Designing a Minibinder for a Bacterial ACT Domain

How does a small protein grip a surface that is part helix and part exposed sheet edge? The edge offers backbone hydrogen bonds, the nonpolar side chains need cover from water, and the charged ones are costly to bury without a partner. This is the problem posed by our target, an ACT domain-containing protein from bacteria.

The target sequence is: VYDVTLDLTISNDAGVLGRVCSLIGEHKANISDLRFVDRKPDFYRLLVEVELRGISHLHQVMTALDAETAIAQVTRSRDPSLRP

The starting binder, 86 residues long, is: SDIVTIELPDKDGETVTLTVEFDPADYVQIQEFLAENIIDPIWDFFEDQGIKESTVIFEMEFDGKTYRVTVTLHNGIFSIRAEELN

Here is the predicted structure of the unmutated complex.
């Protein structure tokens, strides 16, 4: 199991965050932590820590998230300076 | 349906109770439930109270398992994590 932190910017509309969590779970990745670094009137920026099987699994999850119109941006975060 | 009850400290240290009714079958995993039902109400409560630092811990049942959920507001970062007990 590999721990990966995803940096997401998502719409601050009802149900969007839940859909993010559901998509990750549907692709068999386990969420271990949610950290919200910014809550603006129109979007959240959050760090989602996920447990994955490897790089192919990571790409599958990121592809699913990137396909969602309510998710403006998804990147992998390995930079300690972006962590609280 | 199931119920979770969460005790929140207000700005004066008094306890406010949040009760959420839900059907576990509506969710793929506990974090989806937390995301749709728990995060915004607690965060809004902290903001309404002017609370800048808080830790709230509660237990709940989900999918036949018991979880300890920890919500933290610290240095502008709101976090939530669920740890399976047993």
């Amino acid at each position: 199991v590999y721990d990966v932190t995803l940096d997401l910017t998502i719409s601050n509309d009802a149900g969007v965050l839940g859909r993010v969590c559901s998509l990750i779970g549907e692709h068999k990745a386990n969420i271990s932590d949610l950290r919200f670094v910014d809550r603006k009137p129109d979007f959240y920026r959050l760090l989602v820590e996920v447990e994955l099987r490897g790089i192919s699994h990571l790409h599958q999850v990121m592809t699913a998230l990137d396909a969602e119109t309510a998710i403006a941006q998804v990147t992998r975060s390995r930079d300690p300076s972006l962590r609280p | 349906s199931d119920i979770v009850t969460i005790e929140l400290p207000d700005k004066d240290g008094e306890t406010v109770t949040l009760t959420v009714e839900f059907d576990p079958a509506d969710y793929v995993q506990i974090q989806e439930f937390l995301a749709e039902n728990i995060i915004d109400p607690i965060w809004d409560f902290f903001e309404d109270q002017g609370i800048k630092e808080s830790t709230v811990i509660f237990e709940m049942e989900f999918d036949g398992k018991t979880y300890r959920v920890t919500v933290t507001l610290h240095n502008g970062i709101f976090s939530i994590r669920a740890e399976e007990l047993n």

The binder lays its first helix across the site and pairs its fifth strand with the target's sheet. Every structure and binding change here comes from a computer model's assessment of the interface, and none is measured. Each round makes replacements in the binder and compares the result with the best design so far, the parent sequence.

Q: What happens when round 1 combines D40->E and S54->E?

A: Predicted binding is improved, and both replacements enter the parent sequence. In the first helix, D40 forms a salt bridge with target R39 and a hydrogen bond to target Y44; the longer E40 keeps only the hydrogen bond. Position 54, in the third strand, has no lasting target contact either way. Binder R81 gains a salt bridge to target E49, but the contacts do not reveal which replacement helps.

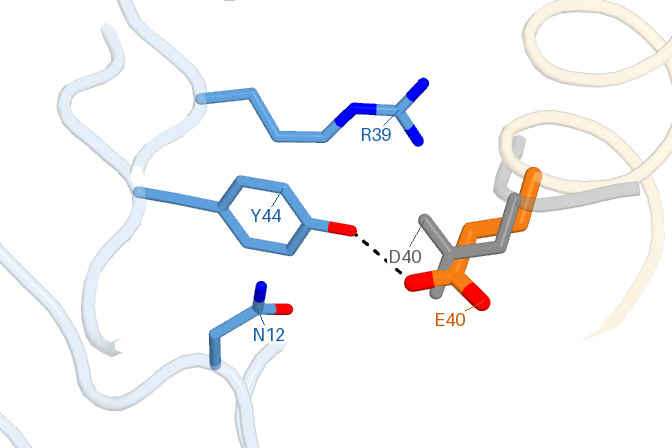
D40->E near target R39 and Y44, with the old side chain gray, the new one orange and target residues blue. In every panel, a dashed line is a polar contact in that particular model; the discussion ignores those that don't recur across predictions.

Q: How does round 2 fare with N75->E and I77->V?

A: Predicted binding is essentially unchanged, so the parent sequence stays. Loop position 75 makes no consistent target contact before or after. In the fifth strand, valine rests against target R35 and V37 as isoleucine does, suggesting that the extra carbon is dispensable.

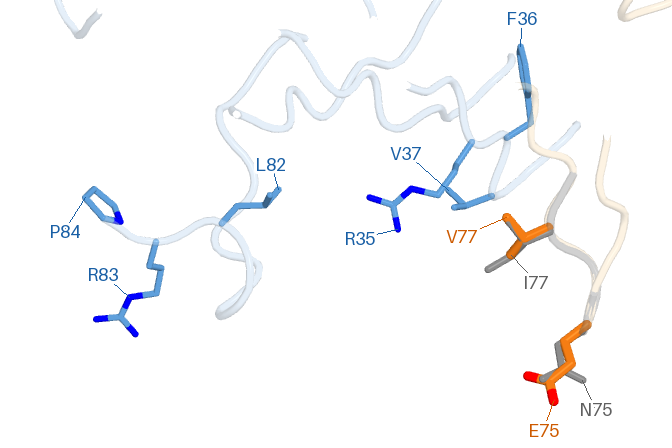
I77->V and N75->E, with target R35, F36 and V37.

Q: Round 3 tries A35->Q in the first helix. What follows?

A: The variant is predicted to bind far worse and is dropped. A35 sits against target L17, whereas with glutamine the model cannot place the binder reliably. A long polar side chain probably does not fit where a methyl group meets the target's helix.

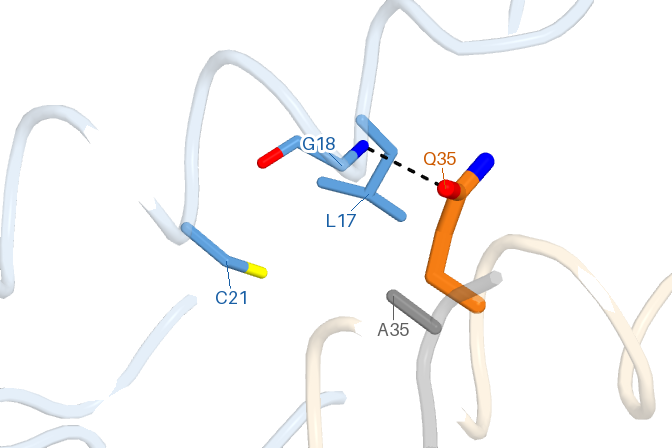
A35->Q beside target L17, G18 and C21.

Q: What does E32->Y do in round 4?

A: It is expected to hurt and is not kept. From the first helix, E32 lies against target G18 and S22, and tyrosine also reaches target C21. However, binder V28 loses contact with target G25, and binder Q31 loses its hydrogen bond to the backbone of target I31. The ring may gain its contact by displacing its neighbors.

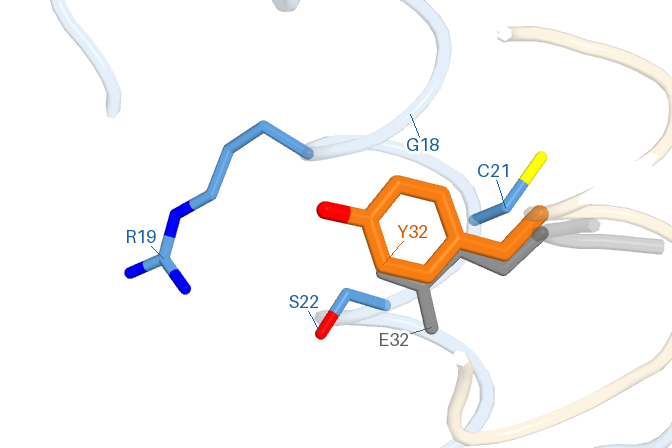
E32->Y with target G18, C21 and S22.

Q: And E47->L with I77->N, in round 5?

A: Predicted binding is reduced, and the parent sequence stands. E47, in the first helix, pairs with the positive charge of target R39, which neutral leucine only grazes. N77 keeps the contact with target R35 but loses target V37. Either loss could be responsible.

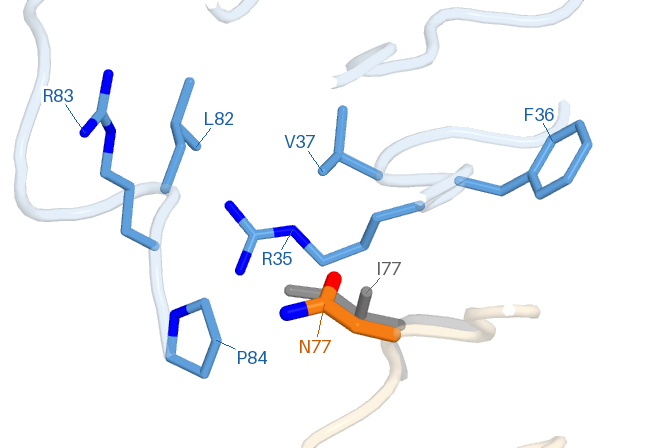
I77->N near target R35, F36 and V37.

Q: Round 6 makes S79->A in the fifth strand. Does the hydroxyl matter?

A: Predicted binding is about the same, and serine stays. Both side chains touch target R35, so the hydroxyl seems to add little. Binder Q31 loses its hydrogen bond to target I31 without an evident penalty.

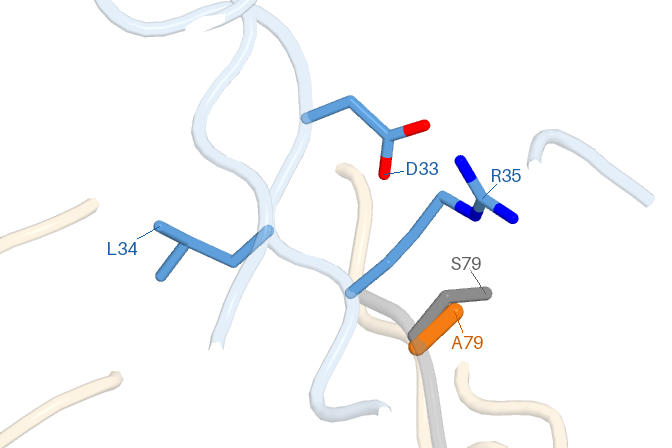
S79->A beside target D33, L34 and R35.

Q: What comes of A35->E and F78->Y in round 7?

A: This pair is predicted to bind much more weakly and is discarded. In the parent sequence, A35 meets target L17, while F78 in the fifth strand contacts target F36 through both its side chain and backbone hydrogen bonding. The variant has no dependable modelled arrangement. Crowding at position 35 would agree with round 3, though the tyrosine may also contribute.

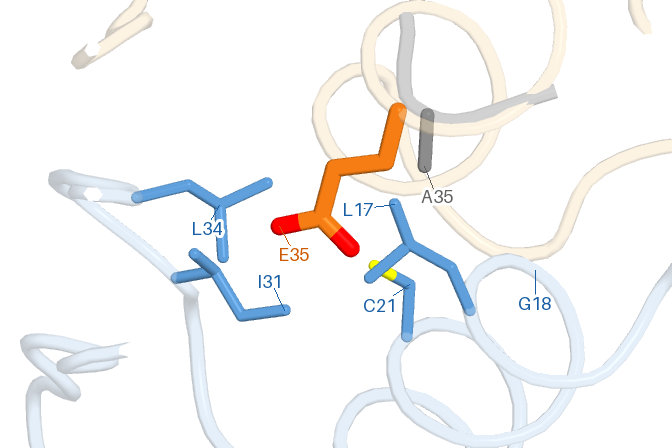
A35->E near target L17, G18 and C21, with the variant laid onto the earlier design's pose.

Q: Round 8 pairs E47->D with R81->Y. What is the result?

A: The variant is inferior by the score and is set aside. D47 preserves the salt bridge to target R39. In the fifth strand, R81 bridges to target D33 and E49, whereas tyrosine merely brushes target S32 and D33. Binder V28 and E32 also lose contact with target S22 and G18, respectively. The missing positive charge is a plausible cause, though it is not tested alone.

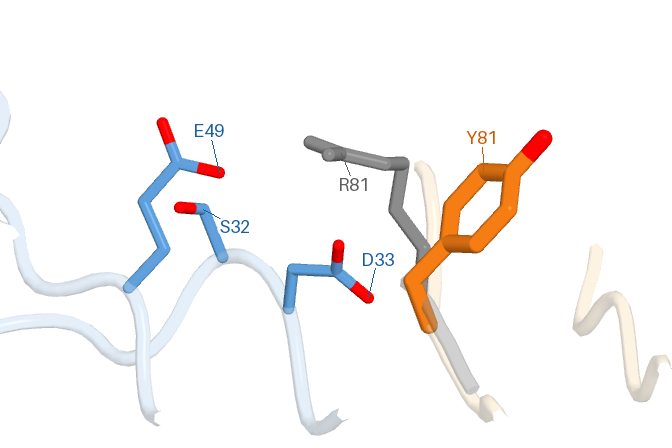
R81->Y with target S32, D33 and E49.

Q: How do E32->D and E40->L perform in round 9?

A: Predicted binding is sharply reduced, so neither is retained. The shorter aspartate may not reach target G18 and S22 as E32 does, and leucine cannot make the hydrogen bond from E40 to target Y44. The model finds no convincing placement, leaving both explanations open.

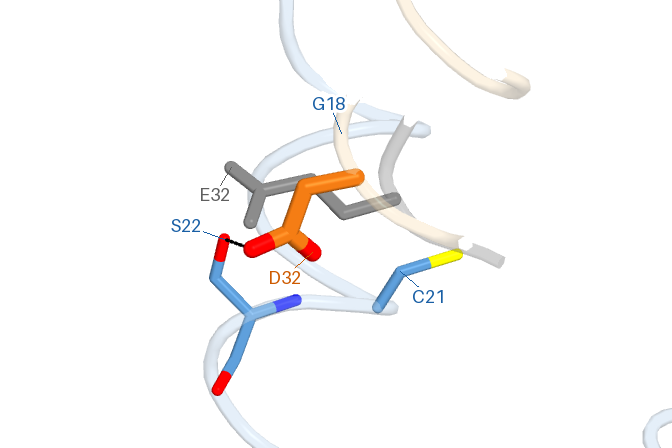
E32->D beside target G18, C21 and S22.

Q: What about E40->D with I77->M in round 10?

A: Together they are expected to hurt, and the parent sequence holds. D40 recovers its salt bridge to target R39 and still bonds to target Y44, but binder R81 loses target E49. Methionine gives up the isoleucine's contacts with target R35 and V37 and only skims target F36. Position 77 may prefer a beta-branched side chain, a shape that suits strands, although position 40 could also account for the result.

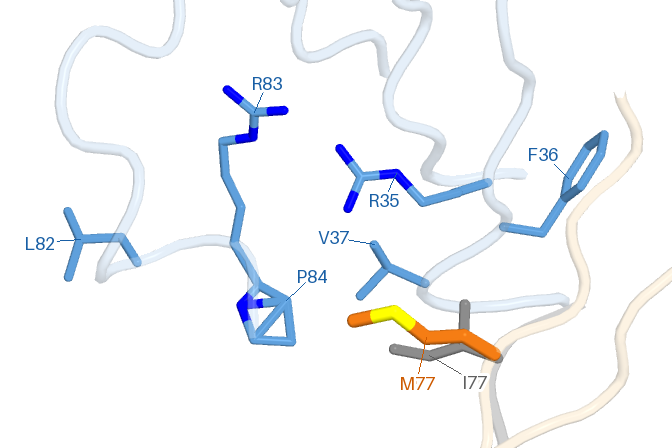
I77->M near target R35, F36 and V37.

Q: Round 11 makes Q31->M in the first helix. What changes?

A: The variant is predicted to bind far more tightly and becomes the parent sequence. Q31 touches target I31 and hydrogen bonds to its backbone. Methionine gives up that bond but lies along target I31, S32, D33 and L34, and binder A82 gains backbone hydrogen bonding with target S32. Nonpolar cover for the sheet edge seems to support longer strand pairing.

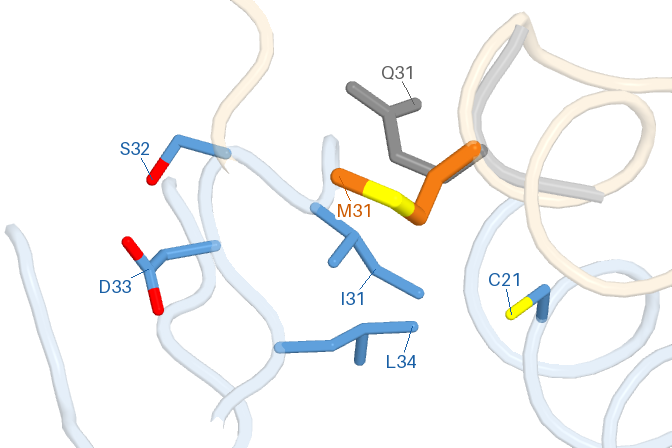
Q31->M with target C21, I31, S32, D33 and L34.

Q: Where do I80->A and R81->E lead in round 12?

A: Predicted binding is greatly reduced, and both are rejected. I80, in the fifth strand, pairs its backbone with target L34 and nestles against that leucine. R81 bridges to target D33 and E49, despite lying near the positive target R35. The variant cannot be positioned with confidence. Alanine may leave a cavity, and glutamate may repel the target's acids.

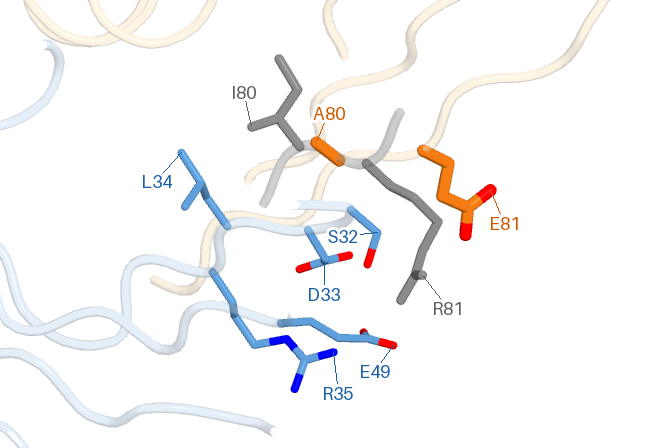
I80->A and R81->E near target D33, L34 and E49, with the variant laid onto the earlier design's pose.

Q: What is the effect of Q29->F in round 13?

A: It is predicted to bind worse, so glutamine remains. From its loop, Q29 hydrogen bonds to the backbone of target C21, A29 and I31. Phenylalanine cannot do so and instead lies against target S22, G25 and E26, the very contacts binder V28 loses. Although binder M31 gains target C21, the ring appears to sacrifice polar anchoring and take over a neighbor's place.

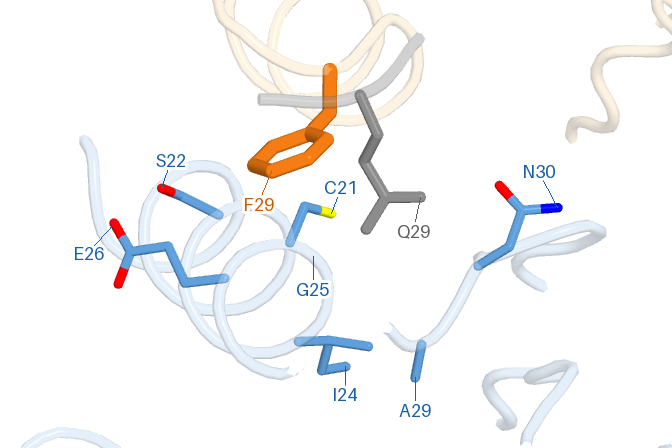
Q29->F with target C21, S22, G25 and E26.

Q: Round 14 tests V28->A and R81->A. How does it go?

A: The design is predicted to bind more weakly and is not adopted. Loop residue V28 covers target S22, G25 and E26, while alanine reaches only G25. A81 still touches target D33 but forms no salt bridge to it or to target E49. The cost cannot be divided between these losses.

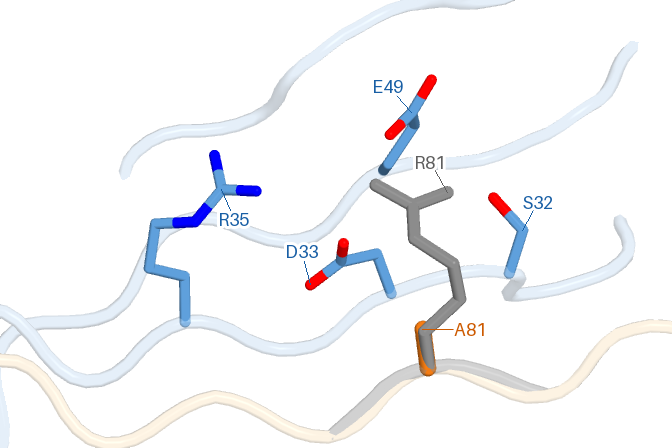
R81->A near target D33, R35 and E49.

Q: What does round 15 show for M31->H?

A: Histidine is expected to hurt badly, and methionine stays. H31 contacts target C21, I31 and L34 but leaves target S32 and D33. Binder Q29 loses its hydrogen bonds to target A29 and I31, and binder E32 loses target C21. As with glutamine, polarity seems poorly suited here.

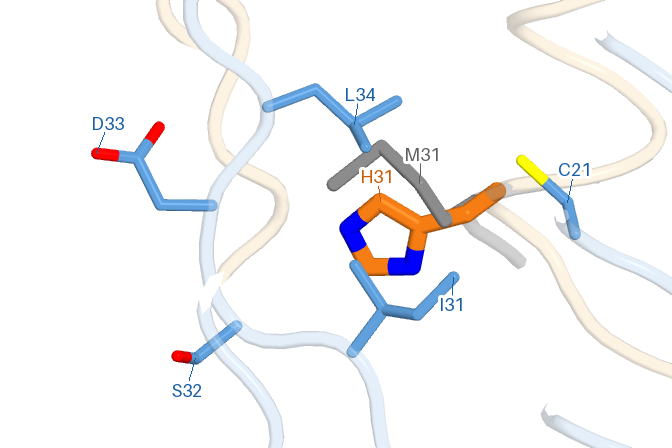
M31->H with target C21, I31 and L34.

Q: How do Q29->N and M31->F fare in round 16?

A: The pair is superior by the score and joins the parent sequence. The shorter N29 hydrogen bonds only to the backbone of target C21. F31 keeps methionine's contacts from target I31 through L34 and adds target C21. Elsewhere, binder W43 gains target Y44, while binder E32 loses target C21 and binder R81 loses target E49. The nonpolar ring may fill the space between helix and sheet more fully, but neither replacement can be credited alone.

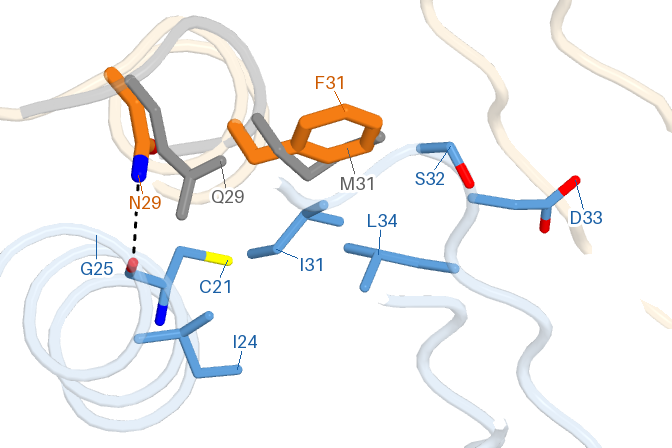
M31->F and Q29->N with target C21, G25, I31 and L34.

Q: What happens with F31->Q and E40->D in round 17?

A: Predicted binding is reduced, and the parent sequence is kept. Q31 touches target C21 and I31 and bonds to the latter's backbone, but abandons target S32 through L34. Binder A82 loses its pairing with target S32. D40 regains its salt bridge to target R39, and binder E36 gains a hydrogen bond to target G18, apparently without compensating. This agrees with round 11, although position 40 changes too.

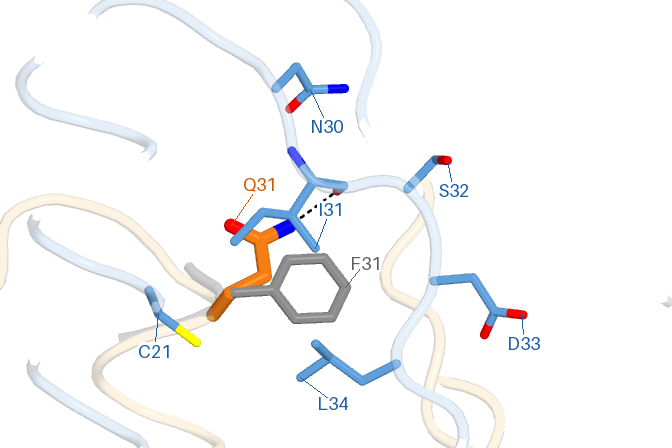
F31->Q with target C21, I31, S32, D33 and L34.

The best design is that of round 16, carrying Q29->N, Q31->F, D40->E and S54->E. It is predicted to bind far better than the start, with a confidently modelled interface.

Its sequence is: SDIVTIELPDKDGETVTLTVEFDPADYVNIFEFLAENIIEPIWDFFEDQGIKEETVIFEMEFDGKTYRVTVTLHNGIFSIRAEELN

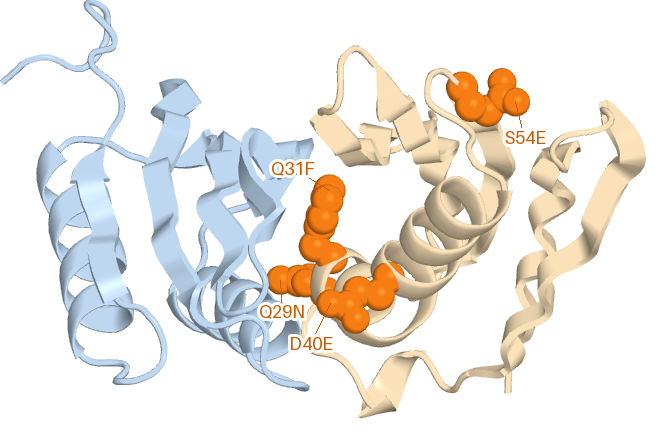
The final complex, with the target pale blue, the binder pale orange and side chains that differ from the start as orange spheres.

What, then, does this target want? The predictions most clearly favor a sizable nonpolar side chain at binder position 31, methionine or phenylalanine, covering target I31 through L34, and a small one at binder position 35, against target L17. They also favor an amide at binder position 29 that can bond to the target's backbone, and glutamate over tyrosine at binder position 32.

Other preferences rest on paired replacements or persistent contacts and are less certain. Binder F78, I80 and A82 pair with the target's sheet edge, with beta-branched residues at binder positions 28 and 77 and a positive R81 facing target D33. Binder I39 and W43 cover target F36, binder E40 bonds to target Y44, and acids at binder positions 44 and 47 meet target R39. Above all, the predictions advise against polar side chains at binder position 31, long polar ones at 35, and the aromatic rings tried at 29 and 32.